Side-chain swaps in a minibinder against a CBM21 domain

The target is the CBM21 domain of rabbit protein phosphatase 1 regulatory subunit 3A.

Target sequence: QLQVQKAMLESTEYVPGSTSMKGIIRVLNISFEKLVYVRMSLDDWQTHYDILAEYVPNSCDGETDQFSFKISLVPPYQKDGSKVEFCIRYETSVGTFWSNNNGTNYTLV

Starting minibinder sequence: SEEEERRRNRSEFEEAKKILQDLRVFAEDRGDDESFQRYSRLYNLALQAGKHLDDPEIVAKLRRMLQEARELRREALQ

Folding the sequences together gives this model.
Amino acid sequence: QLQVQKAMLESTEYVPGSTSMKGIIRVLNISFEKLVYVRMSLDDWQTHYDILAEYVPNSCDGETDQFSFKISLVPPYQKDGSKVEFCIRYETSVGTFWSNNNGTNYTLV
Amino acid sequence: SEEEERRRNRSEFEEAKKILQDLRVFAEDRGDDESFQRYSRLYNLALQAGKHLDDPEIVAKLRRMLQEARELRREALQ
């Protein structure tokens, strides 16, 4: 997945004592300039939000880098158990790449 | 000299990083999401430049980022 989509979701965890979730994204080092966004929707993609992921220093293994993001999940804004879907937008100087879960969006429950 | 150039590059990198982090804090404290996102984009790029301070092309980009950071600081603190 990483070699094909150029970015992937590596891990997620809930922030203790809150409705927030953190995630780690791993990307291929295919250019110096890298911007990583999480594009998410709460309404089956009628609207979306872009969340800028932050570069994680000292994460480089020579071929990849890590970025982190945080999503605040506020239950009153979720209608009737609507799922949270997201994908990854990876912008580089050589192109923009989208990462998903093998053809579908990543999902939070 | 090469030693002086390396010290300058490191110093400029640290300055850019500090300015942009300070600007992010100011924007966050004011609830200014648009500015926070703009400063955060530049901060992410500056952090990445820190891995390549021996590369003249990247150092040139870092210097432009530092100049932009200094201007943004002046605007934000007026």

Every structure here is a computed model, and every binding outcome is a prediction, not a measurement.

What is the verdict on N44V, a swap in the binder's second helix? Result: predicted to be detrimental. The binder's Asn44 hydrogen-bonds to the backbone of target Ala53 and Tyr55. A valine side chain cannot make those bonds, which may be why this variant finds no convincing position on the target. The starting design remains the incumbent, the best design so far.

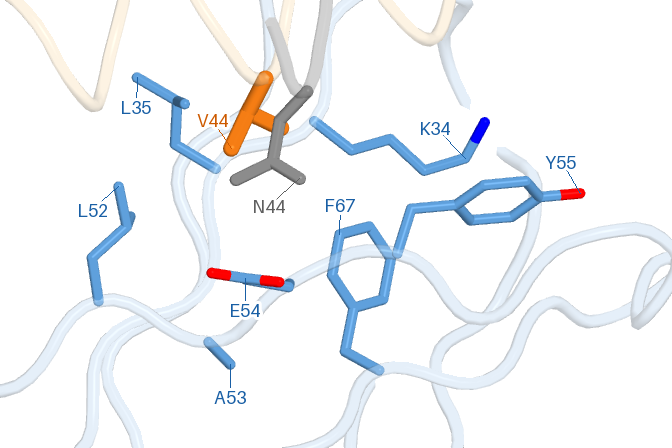
N44V near target Leu35, Ala53 and Tyr55, with the old side chain in gray, the new one in orange and target residues in blue. The close-ups each come from a single predicted structure, whose polar contacts are dashed; some don't hold up in repeat predictions, and the text doesn't count them.

Is a version with R41P, N44L and K61Y a better binder than the incumbent? Result: no, it is predicted to be poorer. In the incumbent, Arg41 rests on target Leu35, Asn44 bonds to the target backbone, and Lys61, in the third helix, lies against target Phe32. The variant cannot be placed reliably. Proline may disturb the second helix, but this step cannot separate the effects of the swaps.

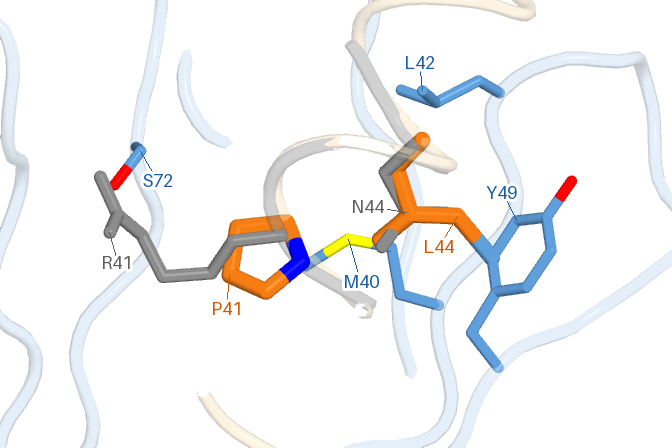
N44L and R41P, with the old binder overlaid on the new model and target Met40, Leu42 and Tyr49 drawn.

If L45I were made, would binding suffer? Result: no, it is predicted to improve. On the second helix, the binder's Leu45 touches target Glu33, whereas Ile45 also reaches target Phe32 and Leu35. Isoleucine branches closer to the backbone, a shape that seems to suit this hydrophobic patch. Although binder Lys51 stops leaning on target Tyr55, L45I joins the incumbent.

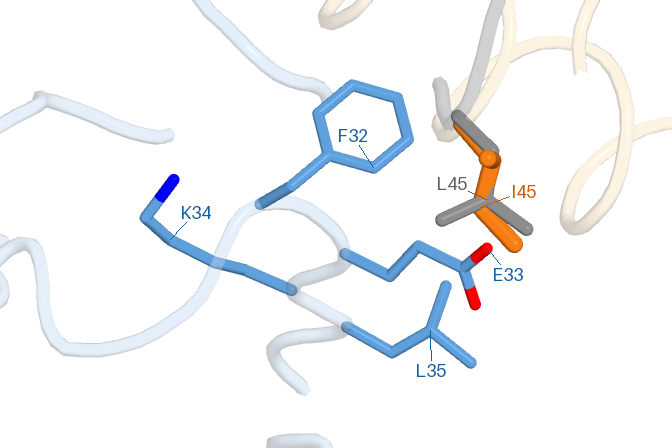
L45I beside target Phe32, Glu33, Lys34 and Leu35.

What is the verdict on L47E, further along the same helix? Result: detrimental in the prediction. Binder Leu47 lies against target Tyr55, and glutamate keeps that contact while adding target Pro57. Elsewhere, binder Asn44 loses its packing against target Glu54, and binder Lys51 no longer sits near the like charge of target Lys34. These mixed changes do not clearly explain the setback.

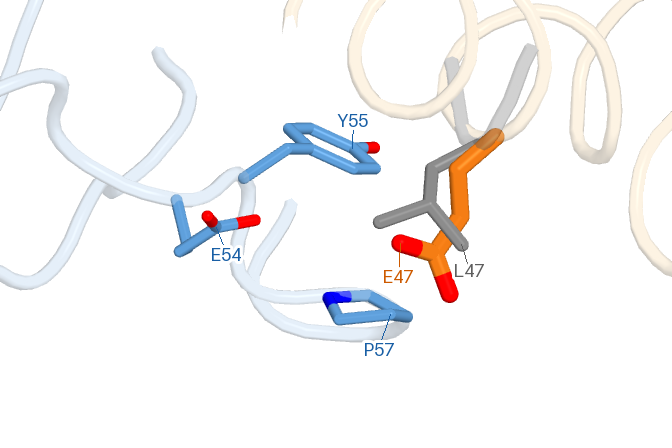
L47E beside target Glu54, Tyr55 and Pro57.

Does N44S make a better binder than the incumbent? Result: no, predicted binding is far poorer. Binder Asn44 bonds to the backbone of target Ala53 and Tyr55 and rests against target Glu54. With serine, no dependable binding arrangement emerges. Serine can form hydrogen bonds, but it may be too short to reach these partners and too small to compensate by packing.

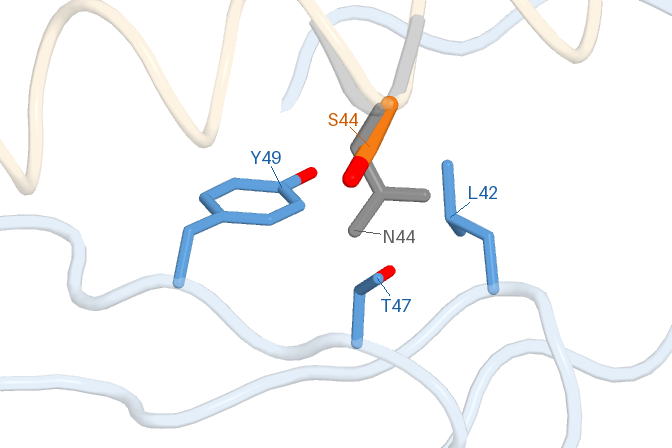
N44S, with the old binder overlaid on the new model and target Leu42, Thr47 and Tyr49 drawn.

Would binding suffer with K51P, in the loop after the binder's second helix? Result: no, modeled binding improves. Lys51 forms a salt bridge with target Asp65 but also sits near the positive charge of target Lys34. Proline gives up both interactions and only grazes target Tyr55 and Cys60. Relief from repulsion, or a stiffer loop, may outweigh the lost bridge. K51P is carried forward with L45I.

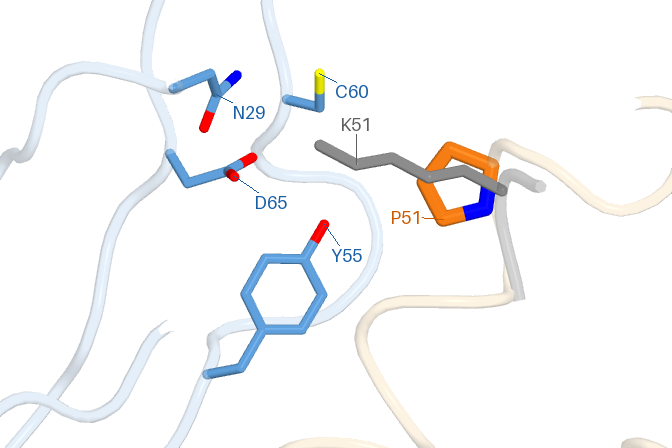
K51P among target Asn29, Tyr55, Cys60 and Asp65.

What is the verdict on L47E now that the binder has Pro51? Result: predicted to be neutral. Leu47 contacts target Glu54 and Tyr55, while Glu47 contacts target Tyr55 and Pro57. Packing also lapses between binder Asn44 and target Glu54, and between binder His52 and target Phe32. The incumbent stays, but the earlier penalty for this swap is gone, suggesting that its cost depends on its neighbors.

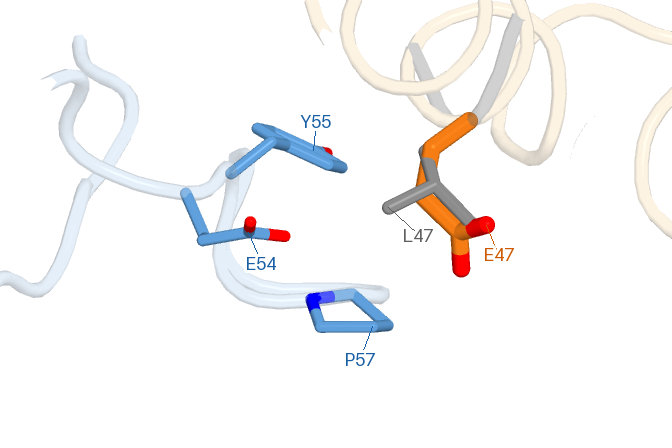
L47E with target Glu54, Tyr55 and Pro57.

Is the K61I version a better binder than the incumbent? Result: no, it is expected to be poorer. Either side chain rests on target Phe32. With isoleucine, however, binder Ile45 loses touch with that ring, and binder Gln48 loses a hydrogen bond to target Lys34. A rigid, branched residue here may shift the interface in a way that a long, flexible one does not.

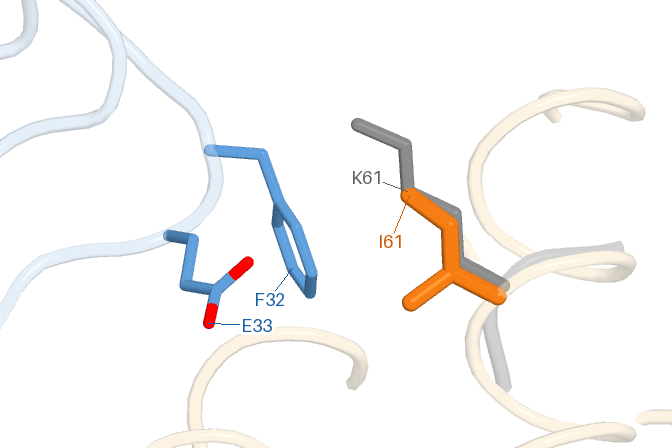
K61I beside target Phe32 and Glu33.

If L47E, I58V and K61R were made together, would binding suffer? Result: no, it is predicted to hold steady. Binder Arg61 keeps lysine's contact with target Phe32 and adds a salt bridge to target Glu33, while Val58, in the third helix, meets the same ring as isoleucine does. Against that, binder Ile45, Ala49 and His52 all lose the ring, and Glu47 only brushes target Tyr55 and Pro57. Gains and losses may cancel, and the incumbent stays.

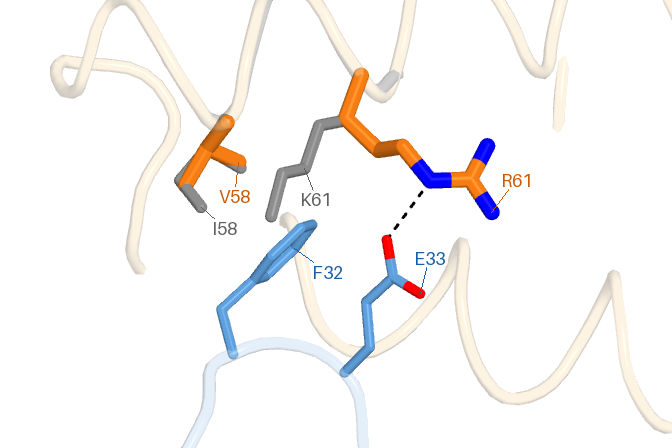
K61R and I58V beside target Phe32 and Glu33.

What is the verdict on combining N44S, L47Q and I58V? Result: predicted to be strongly detrimental. The incumbent's Asn44 and Leu47 hold the target stretch from Ala53 to Tyr55, and its Ile58 touches target Phe32. The variant's placement is too uncertain for its contacts to be read. N44S is the likeliest culprit, since it causes a similarly large setback alone, though the other swaps may contribute.

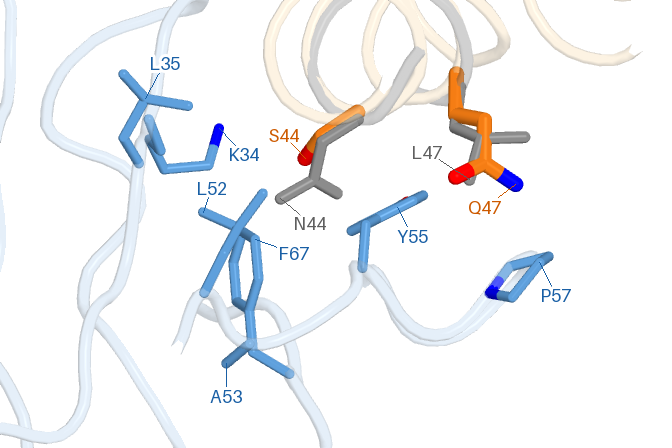
N44S and L47Q near target Leu35, Ala53, Tyr55 and Pro57.

Does P51F make a better binder than the incumbent? Result: no, a far poorer one in the prediction. Binder Pro51 makes only glancing contact with target Tyr55 and Cys60, and with phenylalanine the model cannot settle on a complex. The ring may be too bulky for this spot, or the loop may lose a useful restraint.

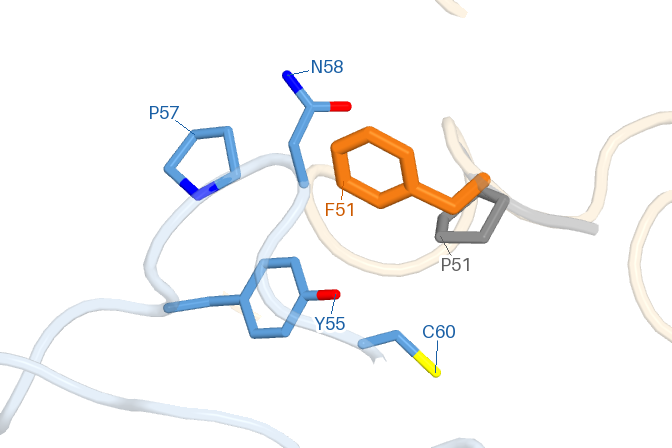
P51F near target Tyr55, Pro57, Asn58 and Cys60.

Would binding suffer with Q48Y, on the second helix? Result: yes, predicted binding suffers badly. Binder Gln48 hydrogen-bonds to both the backbone and the side chain of target Lys34, and nestles against that residue and target Tyr55. The tyrosine variant has no trustworthy fit. A large, stiff ring probably cannot reproduce the bonding geometry of glutamine's slim amide.

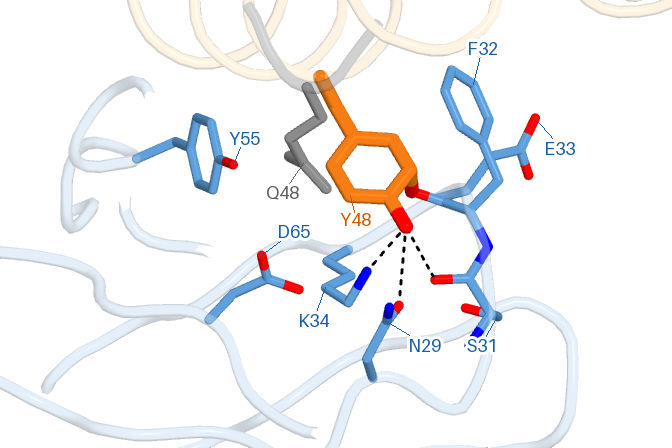
Q48Y among target Phe32, Lys34, Tyr55 and Asp65.

What is the verdict on Q21A, N44V and L47E together? Result: predicted to be beneficial. Position 21, in the binder's first helix, has no lasting target contact before or after. Val44 trades asparagine's hydrogen bonds to the target backbone for packing against target Leu35 and Leu52, plausible partners for a hydrophobic side chain, and still touches target Glu54. Glu47 keeps leucine's contact with target Tyr55 but not its packing against Glu54.

All three swaps enter the incumbent, and none can take the credit alone. N44V by itself is unfavorable in the starting design, so its value apparently depends on its companions here or on the earlier L45I and K51P.

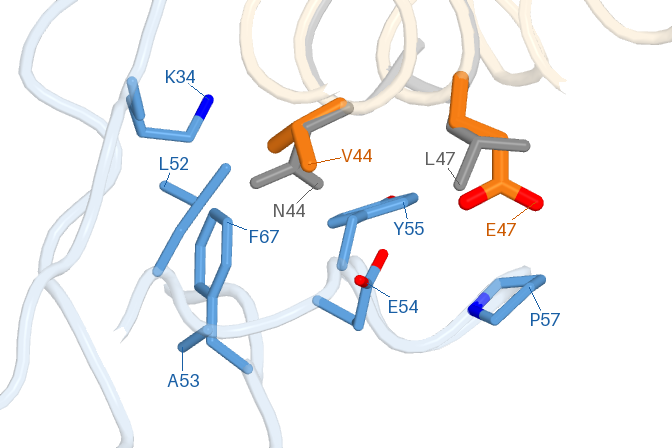
N44V and L47E near target Leu52, Ala53, Glu54 and Tyr55.

Is the version with K61R alone a better binder than this incumbent? Result: no, they are predicted to be on par. Arginine preserves lysine's contact with target Phe32 and gains a salt bridge to target Glu33. Surface charge pairs often earn little because water competes for both partners, which may be the case here. The binder keeps Lys61.

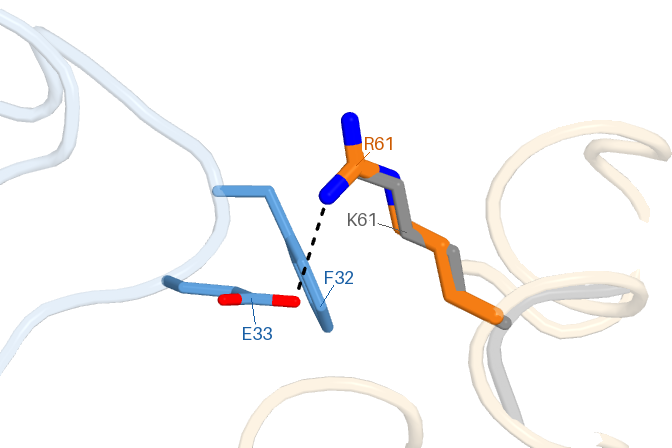
K61R beside target Phe32 and Glu33.

If S1M were made at the binder's N-terminus, would binding suffer? Result: no, computed binding improves slightly. Neither serine nor methionine touches the target consistently, so the contacts do not explain this small gain. S1M is carried forward.

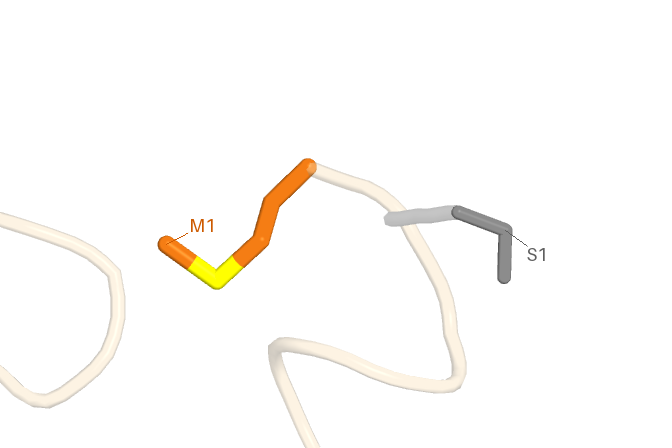
S1M, with the old binder overlaid on the new model and no target residue close enough to draw.

What is the verdict on I58V by itself? Result: neutral in the prediction. Valine is one carbon smaller than isoleucine but still reaches target Phe32, so the extra carbon seems to matter little. The incumbent keeps Ile58.

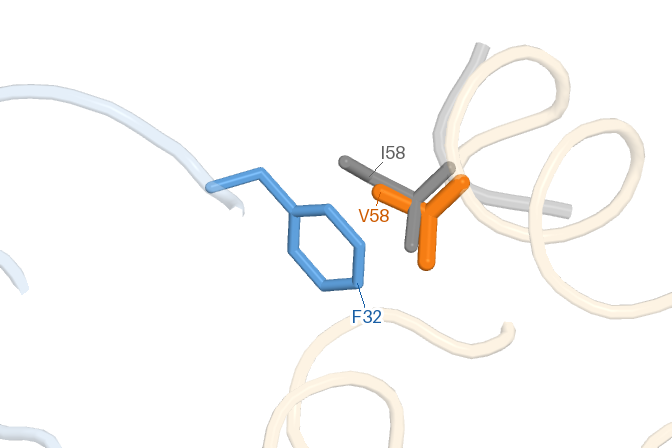
I58V beside target Phe32.

Does R41V make a better binder than the incumbent? Result: no, it is predicted to be far poorer. Binder Arg41 lies against target Leu35, and with valine the binder has no well-defined place on the target. Valine may lack the reach of arginine's long side chain, and it is also less comfortable in a helix. The swap is dropped.

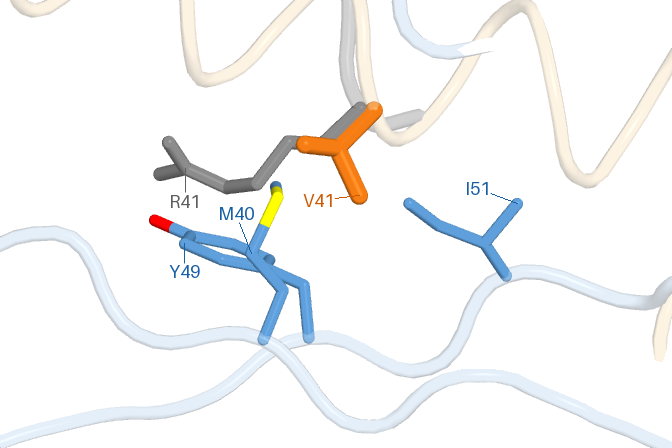
R41V, with the old binder overlaid on the new model and target Met40, Tyr49 and Ile51 drawn.

The best design overall carries S1M, Q21A, N44V, L45I, L47E and K51P. It is predicted to bind far better than the start, with moderate confidence in the modeled interface.

Final sequence: MEEEERRRNRSEFEEAKKILADLRVFAEDRGDDESFQRYSRLYVIAEQAGPHLDDPEIVAKLRRMLQEARELRREALQ

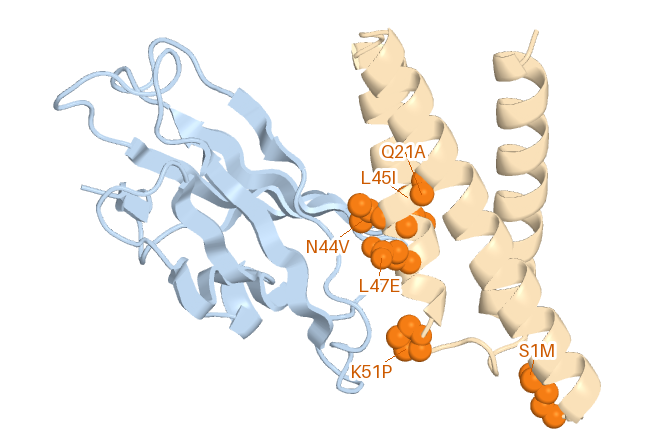
The whole final complex, with the target in pale blue, the binder in pale orange and side chains that differ from the start as orange spheres.

The predictions favor a binder that covers the target's Phe32, Leu35, Leu52 and Tyr55, chiefly with its second helix. On the binder, that means a long side chain such as arginine at 41, isoleucine at 45, and glutamine at 48 to hydrogen-bond with target Lys34. Position 44 works with asparagine bonding to the target backbone or, alongside the other retained swaps, valine against the target leucines. Position 47 meets target Tyr55 with leucine or, once Pro51 is present, glutamate, and proline is the preferred residue of those tried at 51.

Around target Phe32, the models keep binder Ala49, accept isoleucine or valine at 58, and favor long, flexible lysine or arginine at 61. Binder Arg24 forms a salt bridge with target Glu54 in both the starting and final designs, though no step tests its worth. The predictions argue against valine at binder position 41, serine at 44, tyrosine at 48, phenylalanine at 51 and isoleucine at 61.